A phenylalanine on a loop of the target, a DUF3467 domain-containing protein from Methanosarcina, lay among several side chains of the starting 93-residue minibinder. The wider site took in a strand edge, acidic residues and a partly hydrophobic helical region. All structures and effects on binding described here came from structure prediction rather than laboratory experiments.

Target sequence: METDKKISLSYAPQKVKTEKSDNYREVTQDRVFAGIREGYFIYMIQSEVFDTNQLEDKDEGHFTDEVLVRVPPQQMVRMHKLFGQLIKNYENIYGEIRNLEQIASEKPDLFKDLSSKS

Starting binder sequence: DDDRDFDDDGEDGVFLREPPNSRLARAVRFLLLFSRFIERLENPRLKRELEELFERLYRENYERSGGEMTEEAIYRFVKEIRREAKEILRRYS

Each design was compared with the parent sequence, meaning the best one found up to that point. All substitutions were in the binder.

## Design 1

Phe30→Lys and Leu32→Phe, both in helix 1, were together predicted to strengthen binding. Phe30 had packed against target Phe50 and Leu55, whereas Lys30 hydrogen-bonded to the backbone of target Glu60. Position 32 exchanged target Leu110 for Leu100, Ile103 and Leu114. A cationic side chain may have suited the acidic loop, and a larger ring the hydrophobic patch, but the pose also shifted and neither substitution was tested alone. Both were carried forward.

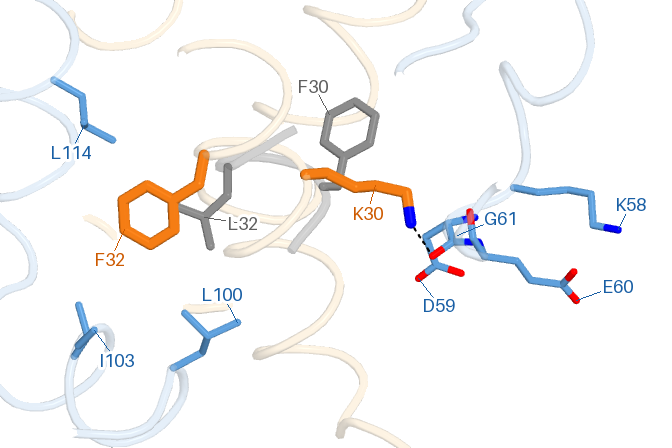
Phe30→Lys and Leu32→Phe near target Glu60, Leu100, Ile103 and Leu114, with old side chains gray, new ones orange and target residues blue. The close-ups each come from a single predicted structure, whose polar contacts are dashed; the text goes by what most predictions agree on, which may be fewer bonds.

## Design 2

Combining Asp7→Arg in the N-terminal loop with Phe34→Trp in helix 1 gave a predicted loss. Position 7 had no persistent target contact with either charge. Trp34 kept the packing on target Phe50 and also reached Leu55, but binder Arg36 lost its hydrogen bond to the target Glu48 backbone. The bulkier ring may have disturbed the neighbouring fit. The parent sequence was kept.

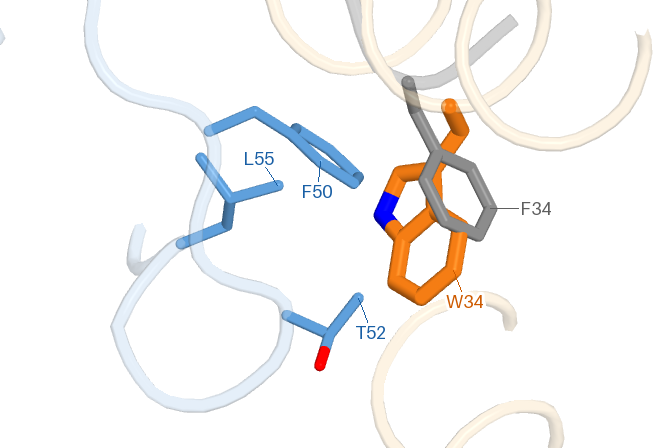
Phe34→Trp with target Phe50, Thr52 and Leu55.

## Design 3

Phe34→Ile, paired with Arg82→Glu in helix 3, was expected to reduce affinity sharply. Ile34 still touched target Phe50. Glu82 remained against target Leu55 but lacked the arginine's hydrogen bond to that residue's backbone, and it brought a negative charge close to target Asp57. The pose shifted. Repulsion was a plausible cause, although the lost aromatic ring may also have mattered, and both substitutions were discarded.

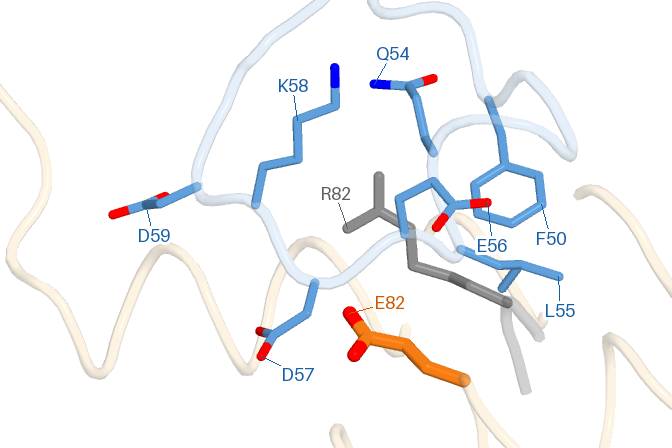
Arg82→Glu beside the target loop containing Leu55 and Asp57.

## Design 4

With Phe37→Met alone, in helix 1, predicted binding was reduced. Both side chains packed on target Phe50, and a few hydrophobic contacts came and went elsewhere. A flexible methionine probably matched the target's ring less well than a rigid aromatic partner did. Phe37 was retained.

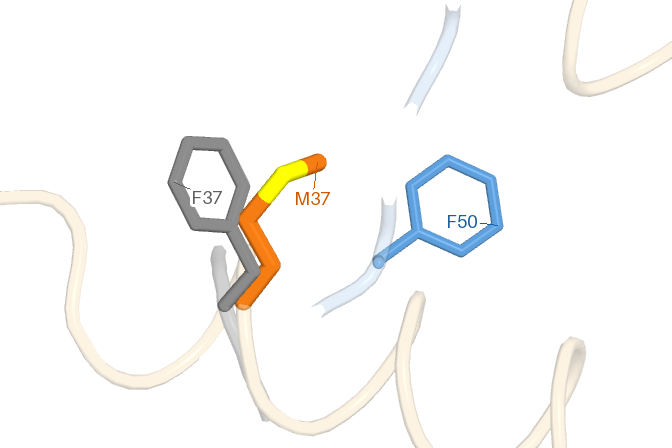
Phe37→Met against target Phe50.

## Design 5

Arg36→Gln, in helix 1, was predicted to weaken binding. The arginine had formed a salt bridge with target Asp30 and a hydrogen bond to the target Glu48 backbone, while the glutamine made no lasting contact. Binder Arg82 also lost its hydrogen bond to the target Leu55 backbone. A shorter, neutral amide apparently could not replace the arginine's reach and charge, and the parent sequence stood.

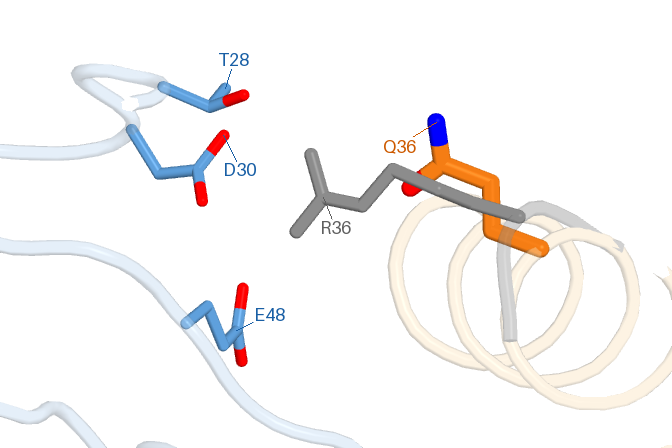
Arg36→Gln with target Thr28, Asp30 and Glu48.

## Design 6

Arg36→Tyr produced a large predicted loss. No reliable binding pose emerged, so the tyrosine's contacts could not be assessed. Like glutamine, it could not form the salt bridge to target Asp30, and its rigid ring may additionally have fitted this polar spot poorly. It was not adopted.

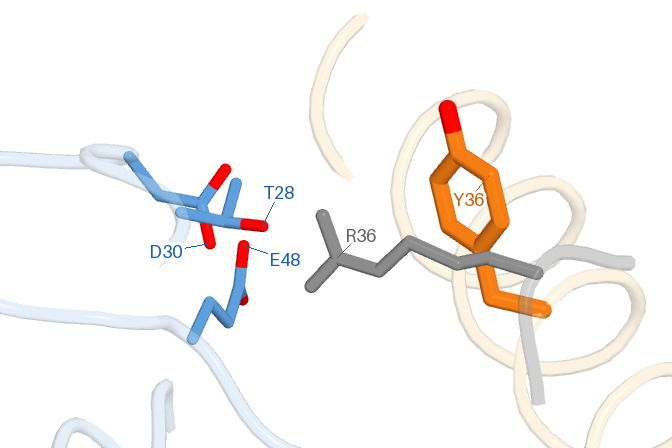
Arg36→Tyr near target Thr28, Asp30 and Glu48.

## Design 7

Leu16→Val in the binder's strand, together with Arg36→Tyr, was predicted to diminish binding greatly. The complex again lacked a dependable pose. Leu16 had paired with target Ala34 through a backbone hydrogen bond, which valine could in principle also make. Since Tyr36 alone had already caused a large predicted loss, little could be learned about Val16, and neither was kept.

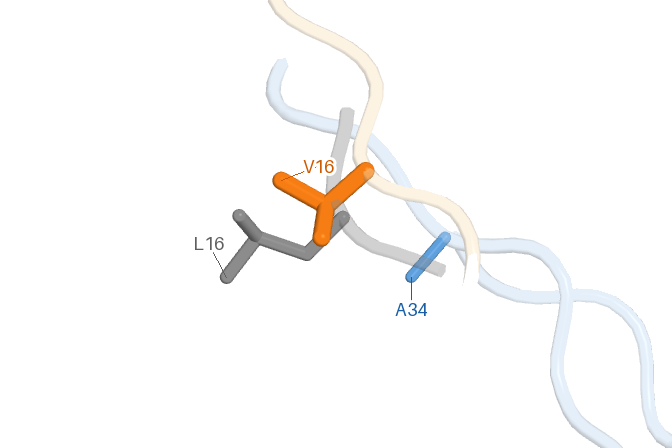
Leu16→Val beside target Ala34.

## Design 8

Phe34→Met and, in helix 2, Glu55→Tyr were jointly expected to reduce affinity. Each kept its former partner, target Phe50 for position 34 and target Ser115 for position 55. Neighbouring binder Leu33, however, no longer packed on Phe50. Looser packing around that ring was one possible explanation, though the tyrosine's share was unknown. The parent sequence remained in place.

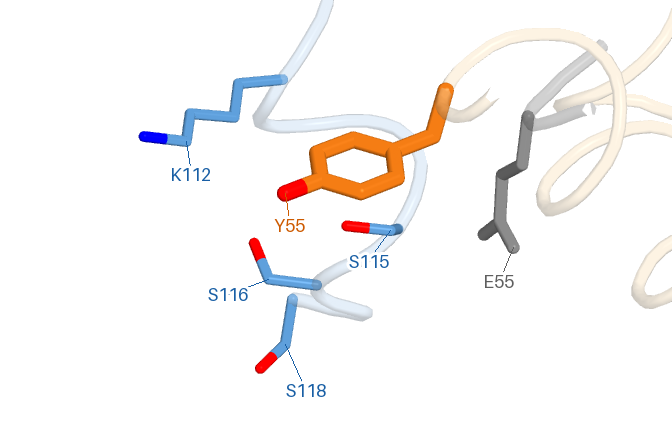
Glu55→Tyr with target Lys112, Ser115, Ser116 and Ser118.

## Design 9

Predicted binding fell steeply with Ser22→Met, in the loop just before helix 1. The serine had hydrogen-bonded to target Glu101, and the variant could not be placed on the target with confidence. Methionine offers no hydroxyl to a carboxylate and needs more room. A serine in this position can also cap the following helix, so the effect may have been partly structural. Ser22 stayed.

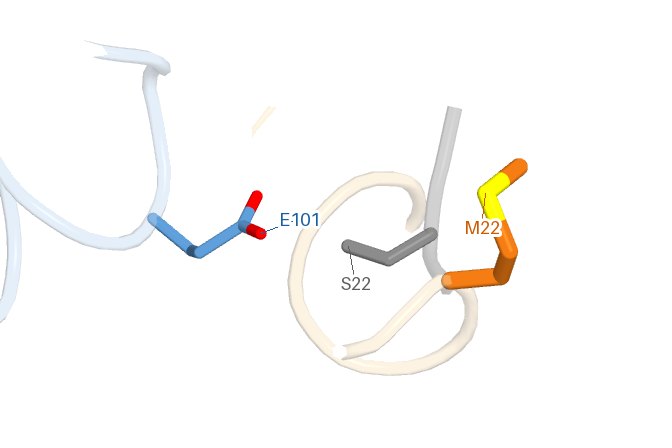
Ser22→Met next to target Glu101.

## Design 10

Leu31→Glu in helix 1 and Tyr58→Trp in helix 2 were predicted to weaken binding severely. Leu31 had packed on target Phe111, and Tyr58 on Phe111 and Lys112, but neither replacement held a stable contact. The pose moved, and binder Phe54 lost its packing on target Leu114. A carboxylate probably suited this hydrophobic surface poorly, and the indole may have been too large. Both were dropped without their effects being separated.

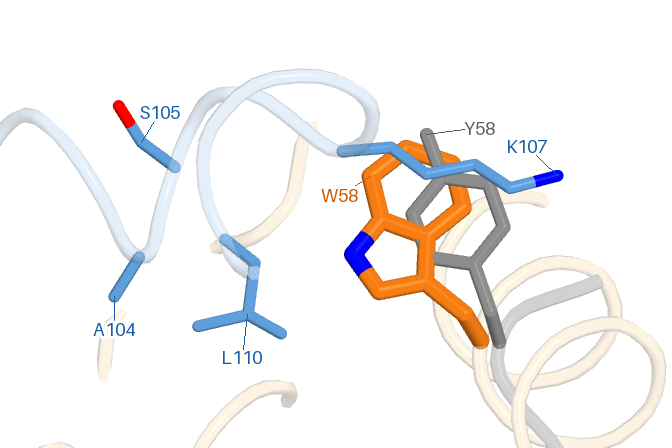
Tyr58→Trp with target Ala104, Ser105, Lys107 and Leu110, the old binder laid onto the new pose.

## Design 11

With Arg29→Gln in helix 1 and Tyr58→Phe, predicted binding was essentially unchanged. Gln29 kept the contact with target Leu100 but gave up the packing and salt bridge with Glu48. Phe58 met target Phe111 and Lys112 as the tyrosine had, suggesting that the hydroxyl was dispensable. Either both substitutions mattered little or their effects cancelled, and the parent sequence was not replaced.

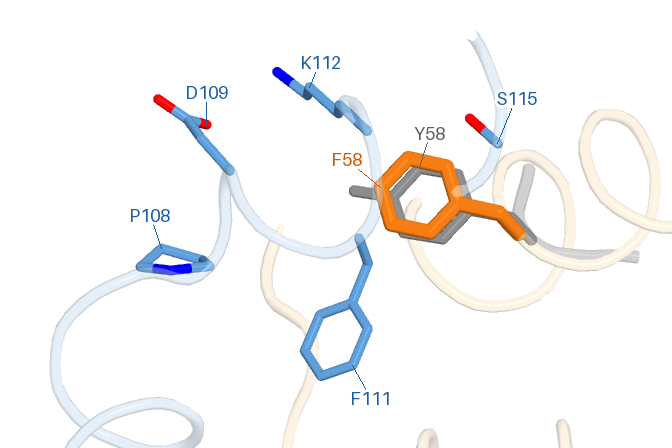
Tyr58→Phe near target Phe111, Lys112 and Ser115.

## Design 12

A large predicted loss followed Ser35→Met and Arg36→His, adjacent in helix 1. Ser35 had only grazed target Leu114, and no trustworthy pose showed whether methionine reached further. Histidine, short and mostly neutral, was unlikely to preserve the arginine's bonds to target Asp30 and Glu48. This agreed with the other replacements of Arg36, although Met35 could have contributed. Neither was carried forward.

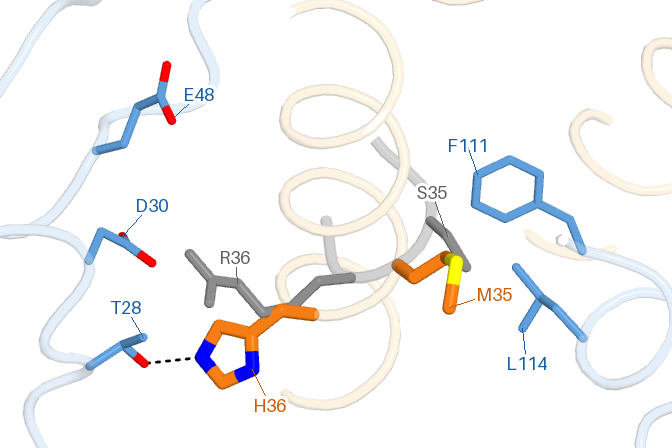
Ser35→Met and Arg36→His with target Asp30, Glu48, Phe111 and Leu114.

## Design 13

Glu51→Gln and Tyr58→Phe, both in helix 2, were expected to enhance affinity. Glu51 had made no consistent contact, whereas Gln51 hydrogen-bonded to the backbone of target Ser115 and packed on Ser118. Phe58 added Ser115 to its contacts with target Phe111 and Lys112, and binder Asn21 and Arg26 engaged target Glu60. An amide can donate a hydrogen bond to a backbone carbonyl, as a carboxylate cannot, which may have helped. Neither substitution was isolated, and both entered the parent sequence.

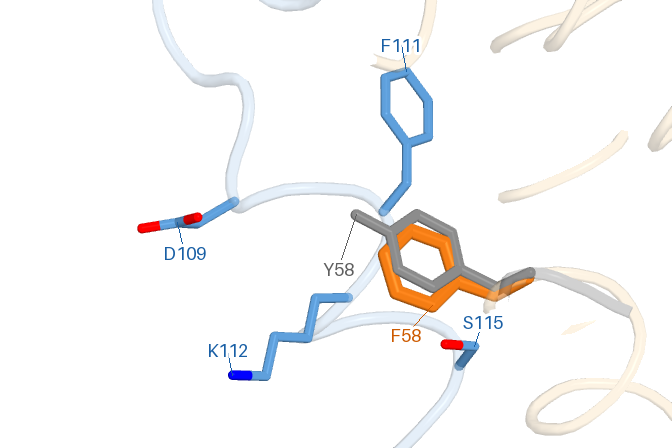
Tyr58→Phe with target Asp109, Phe111, Lys112 and Ser115.

## Design 14

Arg17→Ile, in the loop after the strand, and Ala25→His, in helix 1, were predicted to diminish binding markedly. Arg17 had rested on target Phe33 and Ala25 on target Leu100, but the variant's placement was too uncertain to interpret. Histidine may have crowded a spot that fitted a methyl group, though a role for Ile17 could not be excluded. The pair was set aside.

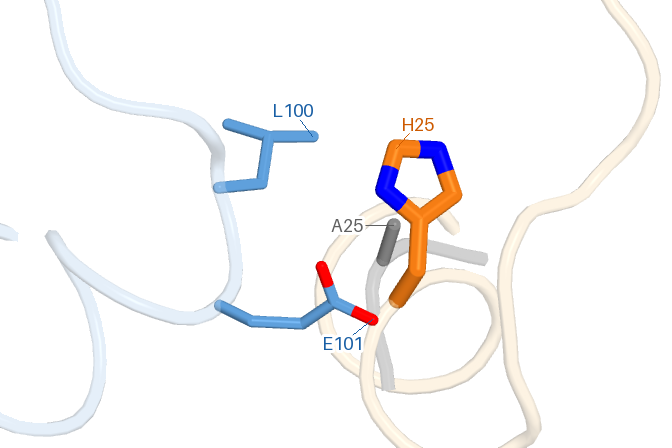
Ala25→His beside target Leu100 and Glu101.

## Design 15

For Phe15→Met in the strand with Phe34→Lys, predicted binding was greatly reduced. Phe15 had lain against target Gly35 and Ile42, and Phe34 against target Phe50. No credible pose remained. Removing aromatic packing in two places, while putting a charge at a hydrophobic contact, could have accounted for this. The parent sequence was unaltered.

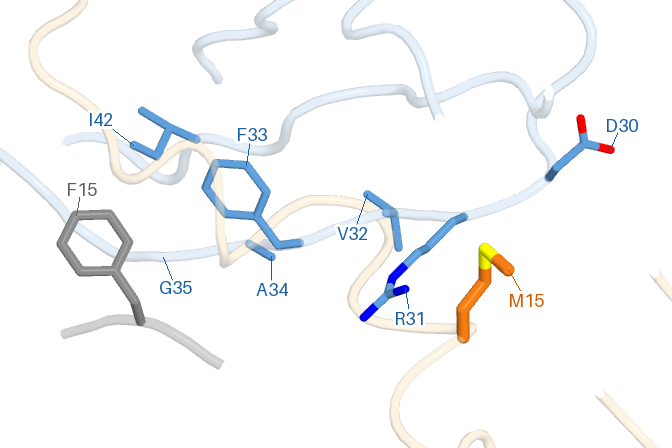
Phe15→Met with target Phe33, Gly35 and Ile42, the variant laid onto the earlier design's pose.

## Design 16

Lys30→Arg, in helix 1, was predicted to boost binding. In the parent sequence, Lys30 had packed on target Leu55 and hydrogen-bonded to the target Asp59 backbone, and arginine kept only the hydrogen bond. Elsewhere, binder Phe15 gained packing on target Phe33, Ala85 gained it on target Phe50, and Arg82 moved from target Leu55 to Thr52. The guanidinium may have suited the acidic loop better, but the local contacts did not clearly explain the gain. The substitution was kept.

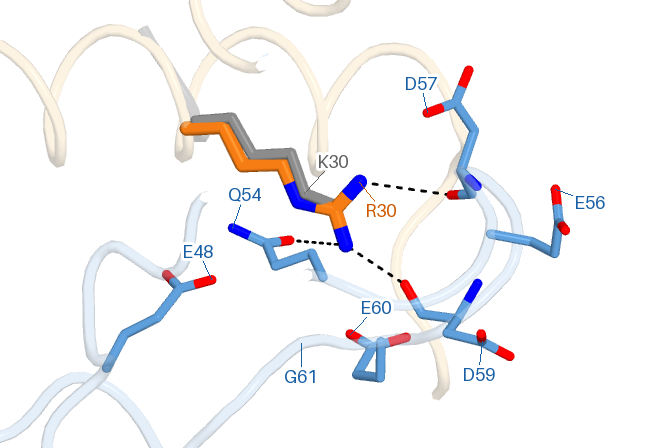
Lys30→Arg near target Asp57, Asp59 and Glu60.

## Final design

Design 16 was the best overall, carrying Phe30→Arg, Leu32→Phe, Glu51→Gln and Tyr58→Phe. Its interface was modelled with confidence, and its predicted binding was far better than that of the starting binder.

Final binder sequence: DDDRDFDDDGEDGVFLREPPNSRLARAVRRLFLFSRFIERLENPRLKRELQELFERLFRENYERSGGEMTEEAIYRFVKEIRREAKEILRRYS

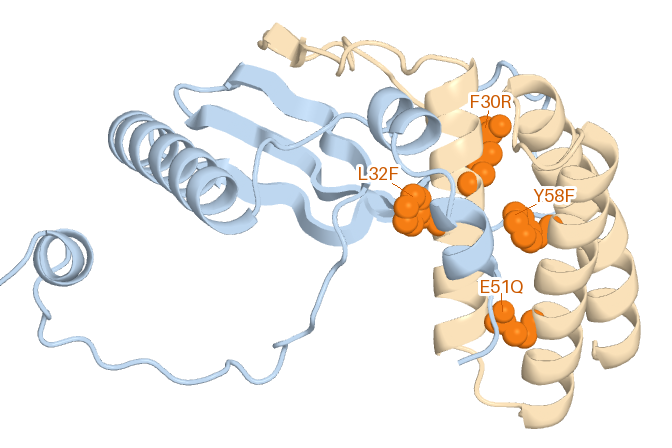
The final complex, with the target pale blue, the binder pale orange and side chains that differ from the start as orange spheres.

## What the predictions favored

The predictions favored hydrophobic packing on two target surfaces. Target Phe50 was met by binder Leu33, Phe34 and Phe37. Phenylalanine outperformed methionine at 37, and every design replacing Phe34 had weaker predicted binding, though always with a second substitution. The surface formed by target Leu100, Leu110, Phe111 and Leu114 took binder Ala25, Val28, Leu31, Phe32, Phe54 and Phe58. Binder residues 14 to 16 paired with the target's strand edge, with Phe15 lying across it.

Among polar positions, the clearest preferences were arginine at binder position 36, facing target Asp30, serine at 22, facing target Glu101, and arginine over lysine at 30, facing the acidic loop. Glutamine at 51 was supported only as part of a pair.

The predictions argued against replacing Arg36 or Ser22. Less certainly, because the evidence came from paired substitutions, they disfavored charges at binder positions 31 and 34, added bulk at 25 and 58, and an acidic residue at 82 near target Asp57.